The binder covers a mixed surface on a DUF3024 domain-containing protein from an unclassified Shewanella. The site takes in a proline-rich loop and the helices flanking it, part of a β-sheet, and the end of the target chain, where charged and aromatic side chains lie together.

Target sequence: MAISEFEIKRCEKELDKFIDEHRPPVHVRDQLDISYQIENQSVVLFEIRANFRNPSEKLDIPIAKATYVKTQKVWKIYWQKSDLKWHVYEPVATVKHLEDFLNVVGQNEYDCFFS

Starting binder, an 87-residue minibinder: DREAVEEQIAVLERKLAETTDPEKRAMYEEQIRKFREKGPAFAEAVEGMTADEIMAKALEFFGPPPGPEMVTQLWHLVRKIMRKRAQ

Here is the predicted structure of the unmutated complex.
Amino acid sequence: MAISEFEIKRCEKELDKFIDEHRPPVHVRDQLDISYQIENQSVVLFEIRANFRNPSEKLDIPIAKATYVKTQKVWKIYWQKSDLKWHVYEPVATVKHLEDFLNVVGQNEYDCFFS
Amino acid sequence: DREAVEEQIAVLERKLAETTDPEKRAMYEEQIRKFREKGPAFAEAVEGMTADEIMAKALEFFGPPPGPEMVTQLWHLVRKIMRKRAQ
Repeated sequence: MAISEFEIKRCEKELDKFIDEHRPPVHVRDQLDISYQIENQSVVLFEIRANFRNPSEKLDIPIAKATYVKTQKVWKIYWQKSDLKWHVYEPVATVKHLEDFLNVVGQNEYDCFFS
Repeated sequence: DREAVEEQIAVLERKLAETTDPEKRAMYEEQIRKFREKGPAFAEAVEGMTADEIMAKALEFFGPPPGPEMVTQLWHLVRKIMRKRAQ
């Protein structure tokens, strides 16, 4: 099985902290916010953006994904290019801990995230 | 801070090149024009400010935003400014 329930709660605490540190001011959040989803062995970070043509409709725009590889005990990092496909994040392809992934995304050294 | 504005212009230029929707293209072109025209003064005006203060100033300088995409690009600019200051 992928990430256990106990590990999910631990991930959620780290993710909640990241969201709190990086989300926009409260008065902007009806148009732009950030969030996450945990699916199987993956954590996906995304922006919640109001639709350009219909602002009452929200769109989830991917920022980054980390997939845990149990055999190697690492997280593989992905980003979404303009082709809307997940690509390995070549500058830092793997990290050992989820918080390392969050730090890589927050640093955003090469502007691959938050496009 | 001027570097951050220039980098954000480059982001908008890539988005403009990648879209064929006439309304989005017009929006990106106008946003690029505003950043080029007002960017240097904006960079001076926000020196020493916090992220929330910079966002408020951005909304004044480059607003009113035509919609959520401009709000998003302004916040991304603010985050880029804060990241560069921390380096």

The binder's fourth helix makes most of the starting contacts, reaching target Pro24, Leu32, Glu47, Arg49 and Phe114, among others. All structures and binding outcomes here are computed predictions rather than measurements. Each step modifies the running best and is compared with it.

## Step 1: E18Q and T72D

With E18Q in helix 1 and T72D in helix 4, the binder is predicted to bind more weakly, and neither is kept. Binder position 18 has no steady contact in either form. Thr72 packs against target Leu32 and Arg49; aspartate forms a salt bridge with Arg49 but lies near the target's negative Glu47, where repulsion may outweigh the gain.

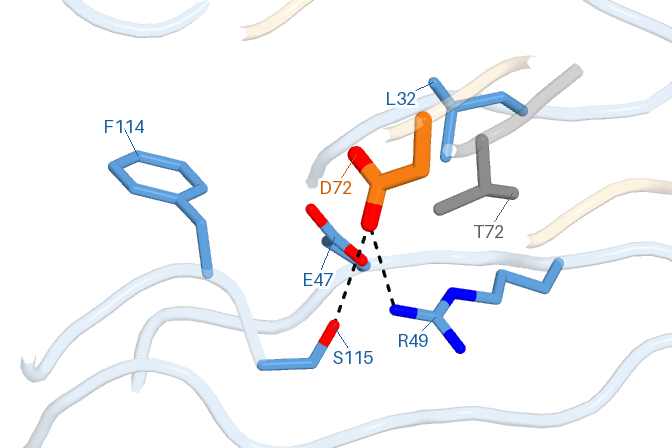
T72D near target Leu32, Glu47 and Arg49, with the old side chain gray, the new one orange and target residues blue. Dashes in these pictures mark polar contacts in a single prediction; the text counts only contacts that most of the models share.

## Step 2: D21Q

The loop replacement D21Q is favored by the calculation and enters the running best. Binder Asp21 forms a salt bridge with target Arg53, whereas glutamine has no steady partner, and binder Lys24 and Met27 also leave target Phe52. These losses do not explain the improvement.

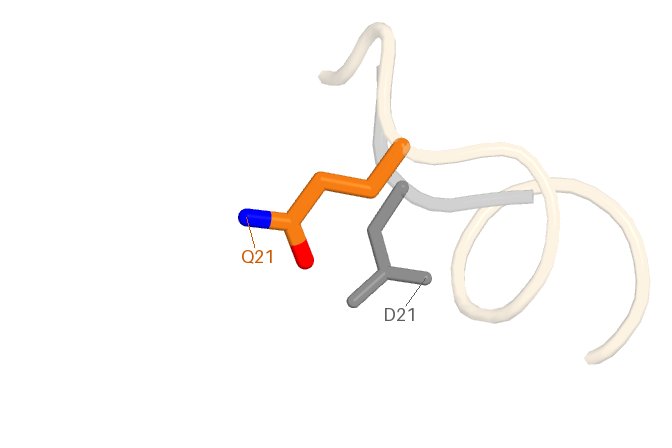
D21Q, with the old binder laid onto the new pose and no target residue close enough to draw.

## Step 3: K15V, P68A and W75F

The calculation disfavors K15V in helix 1 combined with P68A and W75F in helix 4, so all are dropped. Val15 lacks lysine's hydrogen bond to the backbone of target Ser115, and Ala68 trades proline's packing on target Ala50 and Phe52 for Gln31. Phe75, smaller than tryptophan, keeps target Pro24 and Leu32 but loses Arg23 and Pro25. Any of these could contribute.

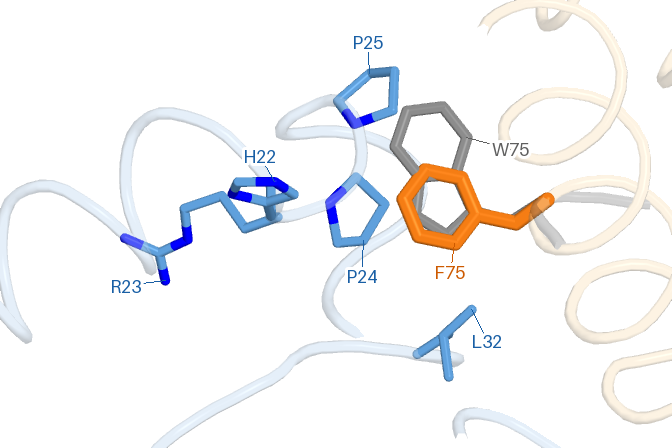
W75F beside target Arg23, Pro24, Pro25 and Leu32.

## Step 4: R79H

R79H, in helix 4, is predicted to weaken binding and is discarded. Arginine packs against target His22 and Phe114; histidine keeps Phe114 and hydrogen-bonds to His22, while binder His76 loses packing on target Glu47. A short, rigid ring may fit here less well than a flexible chain.

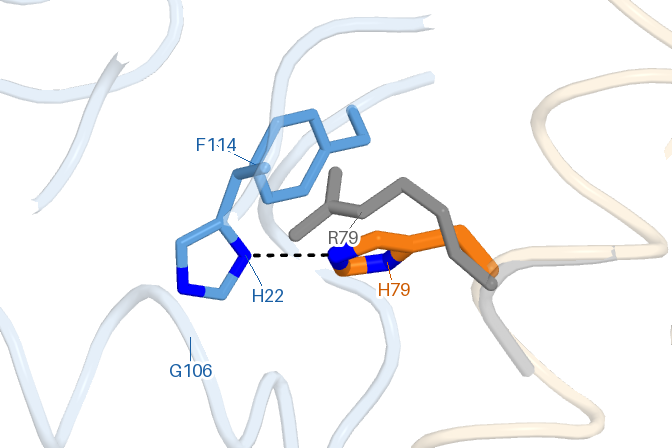
R79H with target His22 and Phe114.

## Step 5: D52E, A56K and T72V

Tighter binding is predicted for D52E and A56K in helix 3 with T72V in helix 4, and all three are carried forward. Glu52 rests on target Pro25 as aspartate does, while Lys56 reaches target His27, with which alanine has no steady contact. Val72 keeps threonine's packing on target Leu32 and Arg49, exchanging a hydroxyl for a methyl that plausibly suits the leucine better. The gain belongs to the set.

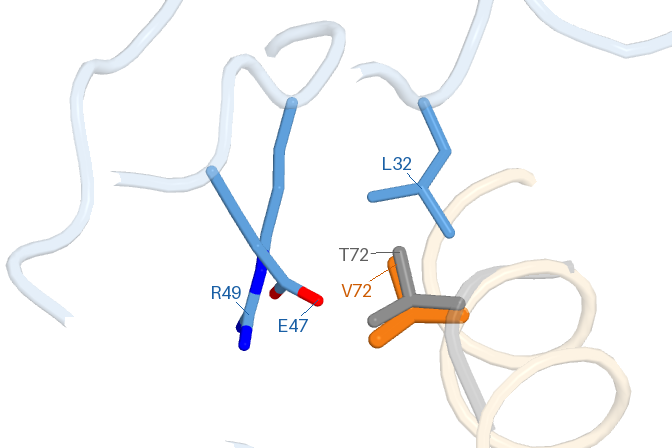
T72V against target Leu32, Glu47 and Arg49.

## Step 6: V11N and V72Y

Combining V11N in helix 1 with V72Y in helix 4 gives much weaker predicted binding, and the pair is rejected. Asn11 still touches target Asp111, and Tyr72 still meets target Leu32 and Arg49. Nearby, binder His76 leaves target Ser115 and binder Arg79 loses its hydrogen bond to the target's His22 backbone. The bulky ring may displace helix 4, although V11N could also contribute.

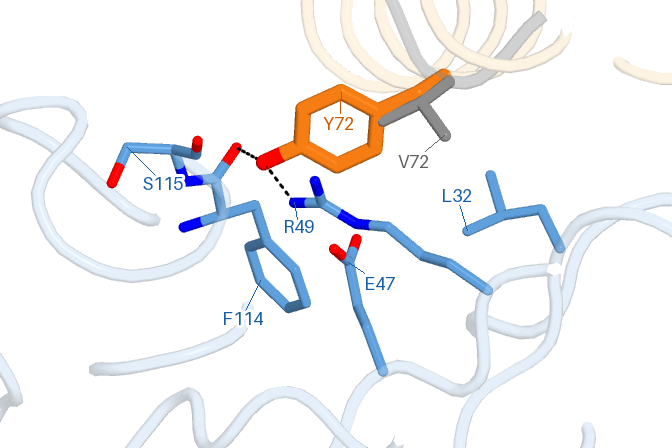
V72Y among target Leu32, Glu47, Arg49 and Phe114.

## Step 7: H76Y

On its own, H76Y in helix 4 is disfavored, so histidine stays. His76 hydrogen-bonds to target Glu47 and to the backbone of Phe114. Tyrosine keeps the Glu47 bond and adds one to target Arg49, but gives up the backbone bond, which may be the more valuable.

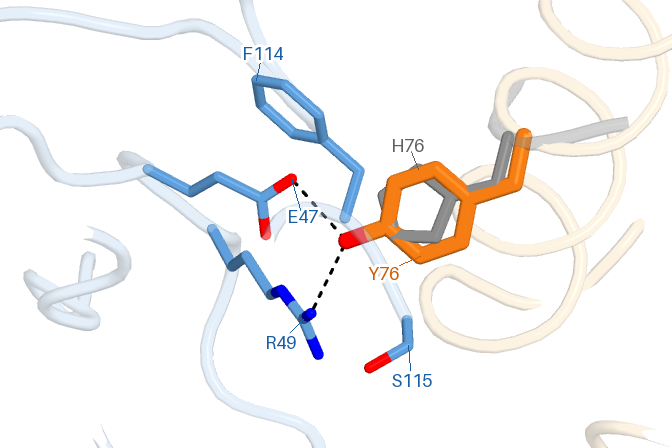
H76Y with target Glu47, Arg49, Phe114 and Ser115.

## Step 8: R14S, K15F and E69I

The binder carrying R14S and K15F in helix 1 and E69I in helix 4 is predicted to bind far more weakly and is set aside. Ser14 loses arginine's marginal contact with target Asp111, and Ile69 loses glutamate's packing on target Phe52. Phe15 lies against target Ser115 but cannot donate lysine's hydrogen bond. Binder Val11, His76 and Arg79 also lose contacts, suggesting a wider loosening.

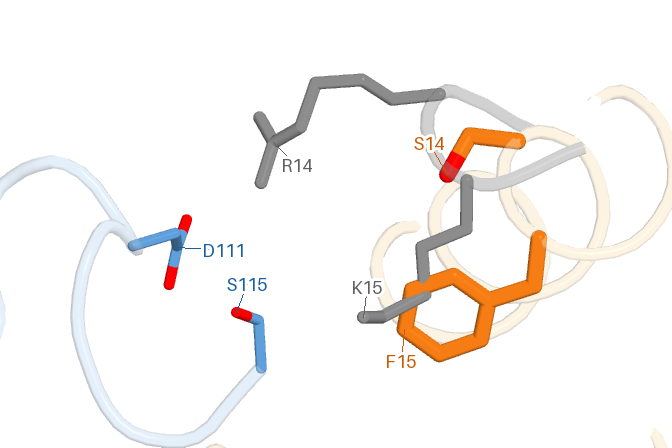
K15F and R14S near target Asp111 and Ser115.

## Step 9: V72L, W75V and R79L

V72L, W75V and R79L, all in helix 4, are strongly disfavored and go no further. The calculation cannot place this binder with confidence, so its new contacts are unknown. The original residues cover target Leu32, Arg49, the proline-rich loop and Phe114. Shrinking the tryptophan is a plausible cause, but is not tested separately.

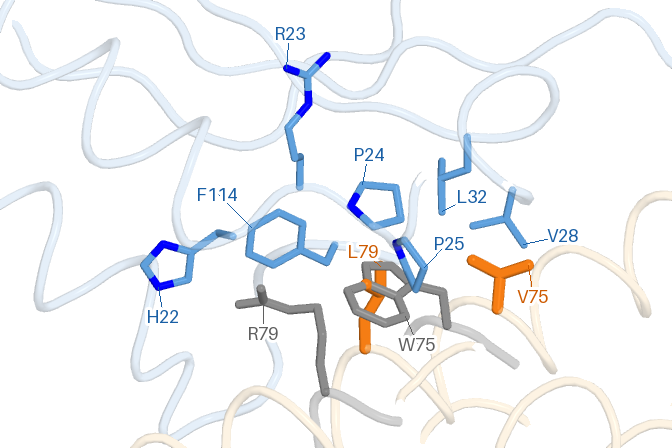
W75V and R79L with target His22, Pro24, Leu32 and Phe114.

## Step 10: R79M and K80R

With R79M and K80R in helix 4, the design is predicted to bind more tightly and becomes the running best. Met79 gives up arginine's contacts with target His22 but keeps Phe114, an aromatic partner suited to a flexible, nonpolar chain. Arg80 preserves lysine's salt bridge to target Asp111, and binder Glu7 no longer sits close to that like charge. Either replacement may supply the benefit.

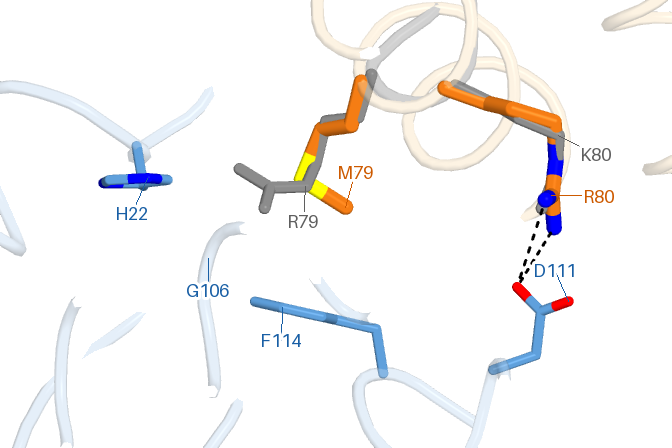
R79M and K80R with target His22, Asp111 and Phe114.

## Step 11: L59M

Predicted binding is essentially unchanged by L59M in helix 3, which is not adopted. Leucine grazes target His27 and Val28, and methionine grazes His27 and Gln31. Such peripheral contact probably leaves little to distinguish similar nonpolar chains.

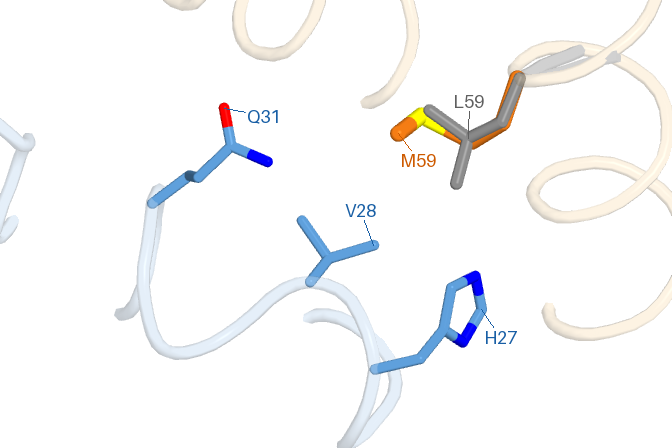
L59M near target His27, Val28 and Gln31.

## Step 12: E52D, P68K and V72T

E52D in helix 3, with P68K and V72T in helix 4, lowers predicted affinity, and the running best stands. Asp52 retains target Pro25, but Lys68 loses proline's packing on target Phe52, and Thr72 holds target Arg49 without Leu32. Reduced nonpolar contact is a reasonable explanation, though the replacements cannot be separated.

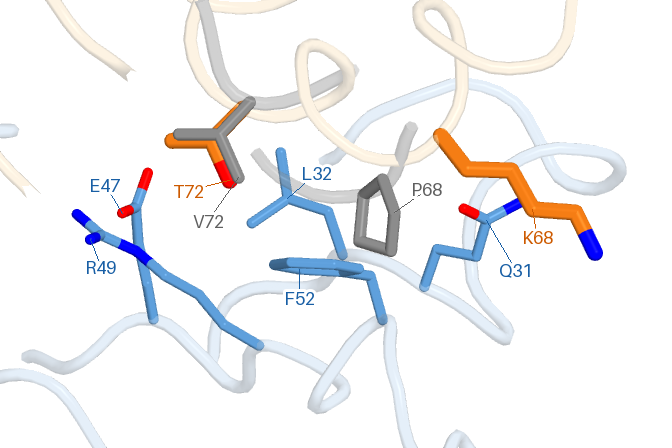
V72T and P68K with target Leu32, Arg49 and Phe52.

## Step 13: E52Q

The calculation is roughly indifferent to E52Q in helix 3, and glutamate remains. Both side chains pack on target Pro25, although binder Lys56 now leaves target His27. Neither the negative charge nor that neighboring contact appears essential.

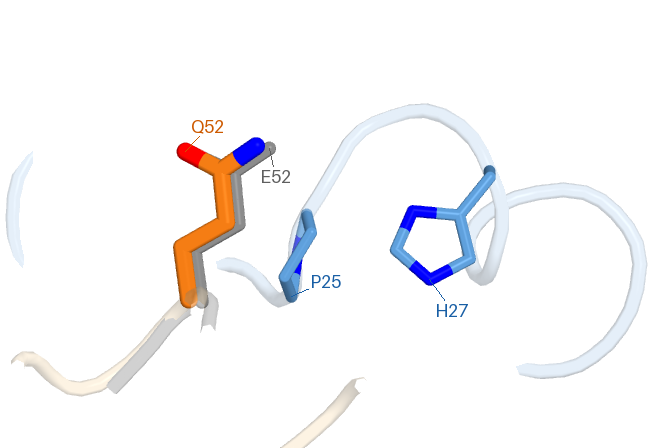
E52Q beside target Pro25 and His27.

## Step 14: E52T and V72E

A large loss of predicted affinity follows E52T in helix 3 with V72E in helix 4, and both are discarded. Thr52 still packs on target Pro25. Glu72 gains a salt bridge with target Arg49, but abandons valine's contact with Leu32 and approaches the negative Glu47, echoing the charge conflict of step 1.

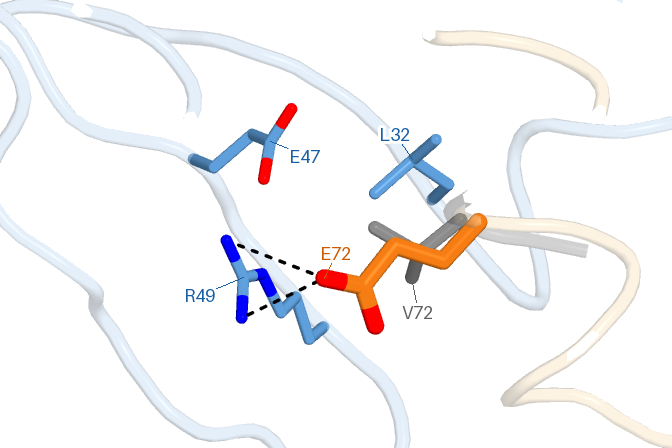
V72E with target Leu32, Glu47 and Arg49.

## Step 15: E23Q, L59S and R83Y

E23Q in helix 2, L59S in helix 3 and R83Y in helix 4 are together heavily disfavored, and none is retained. Neutral Gln23 loses the salt bridge to target Arg53, and Ser59 loses leucine's faint contacts. Tyr83 packs on target Gly106 and Gln107 but lacks arginine's hydrogen bond to the Gln107 backbone. The lost polar links may account for the decline.

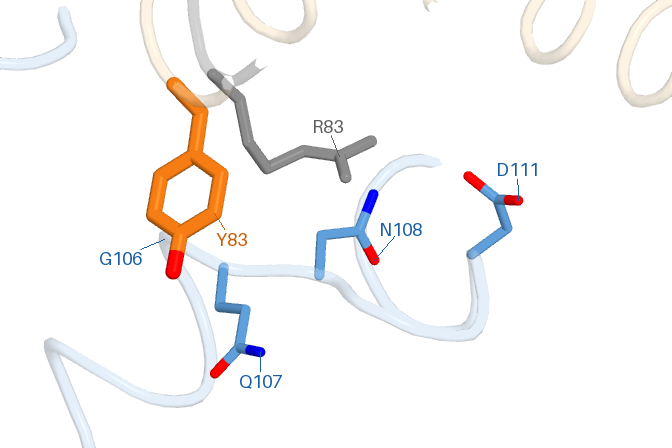
R83Y near target Gly106, Gln107 and Asn108.

## Step 16: K15R, V71I and R80M

K15R in helix 1, with V71I and R80M in helix 4, leaves predicted binding about level, so the running best is unchanged. Arg15 keeps lysine's bond to the target's Ser115 backbone and adds one to that of Phe114, while Ile71 packs on target Gln31 as valine does. Met80 forfeits the salt bridge to target Asp111. Gains and losses may cancel, or each may be small.

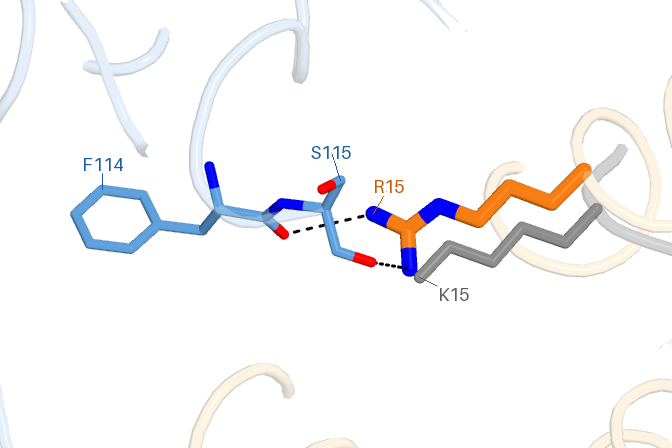
K15R with target Phe114 and Ser115.

## Step 17: V72E

With only V72E in helix 4, the binder is predicted to bind much more weakly, so valine stays. Glutamate again pairs with target Arg49, loses Leu32 and sits near Glu47. This replacement is enough to explain step 14, and the salt bridge apparently cannot repay the lost packing and added repulsion.

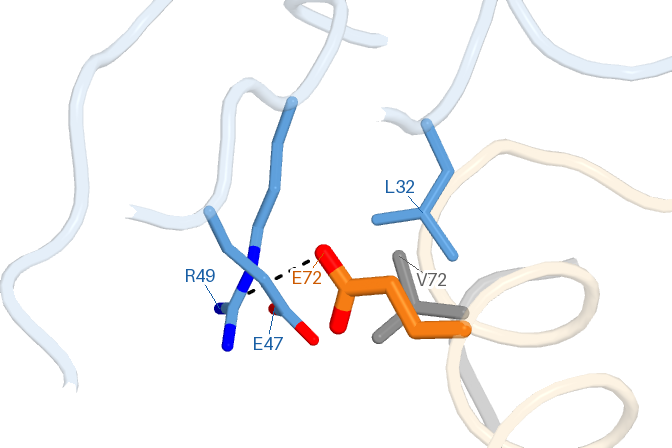
V72E alone, with target Leu32, Glu47 and Arg49.

## Step 18: E23V, W75Y and R83F

The calculation strongly disfavors E23V in helix 2 with W75Y and R83F in helix 4, and the set is dropped. Val23 loses the salt bridge to target Arg53, and Phe83 loses the hydrogen bond to the target's Gln107 backbone. Tyr75 bonds to the backbone of target His22 and reaches Ile34, but, like phenylalanine earlier, misses Arg23 and Pro25. The cost may be shared.

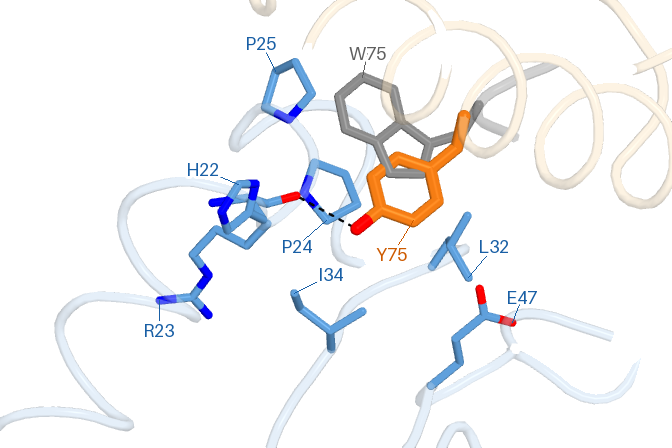
W75Y among target His22, Pro24, Pro25, Leu32 and Ile34.

## Step 19: R14H and H76P

Far weaker binding is predicted for R14H in helix 1 with H76P in helix 4, and neither is kept. His14 loses only a light contact with target Asp111. Pro76 loses histidine's bonds to target Glu47 and Phe114 and, lacking a backbone NH, may distort the helix, making it the likelier cause.

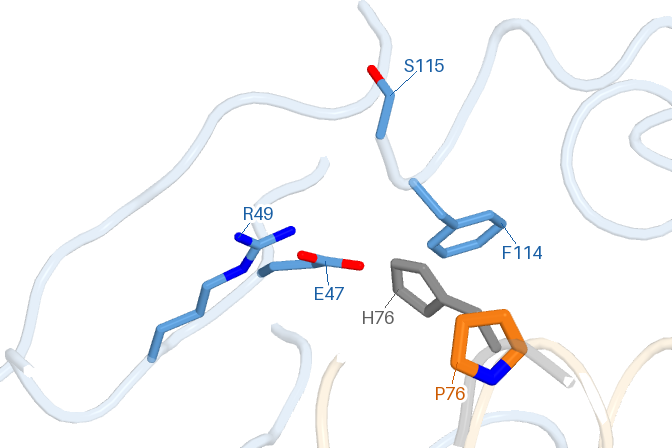
H76P near target Glu47, Arg49 and Phe114.

## The final design

The best design overall comes from step 10 and carries D21Q, D52E, A56K, T72V, R79M and K80R. It is predicted to bind far more tightly than the starting binder, with a confidently modelled interface.

Final sequence: DREAVEEQIAVLERKLAETTQPEKRAMYEEQIRKFREKGPAFAEAVEGMTAEEIMKKALEFFGPPPGPEMVVQLWHLVMRIMRKRAQ

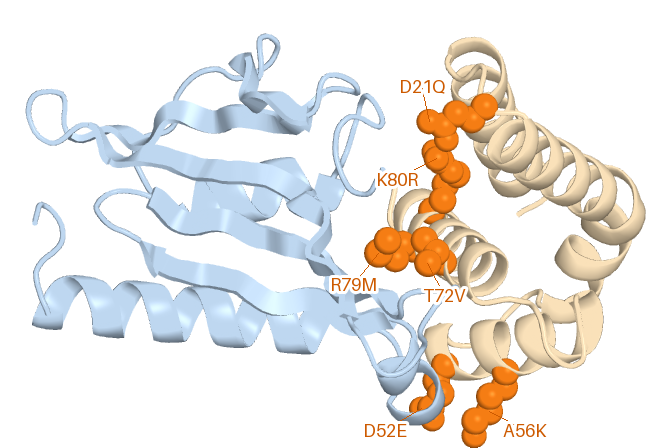
The final complex, with the target pale blue, the binder pale orange and side chains that differ from the start as orange spheres.

The predictions favor an interface carried by binder helix 4. Position 72 prefers a small, nonpolar valine against target Leu32 and Arg49. Position 75 appears to need tryptophan's broad ring to span target Arg23 through Pro25, although alternatives appear only in combinations. Position 76 prefers histidine, bridging target Glu47 and the Phe114 backbone. Methionine at 79, on target Phe114, is favored together with arginine at 80, facing target Asp111.

Around this core, the favored designs keep binder Pro68 at target Phe52, binder Glu23 opposite target Arg53, and long hydrogen-bond donors at binder positions 15 and 83 for the backbone of target Ser115 and Gln107. Binder positions 52 and 59 tolerate conservative changes. The calculations argue against acidic and probably bulky residues at 72, smaller side chains at 75, tyrosine or proline at 76, and histidine at 79, even where these offer a new salt bridge or hydrogen bond.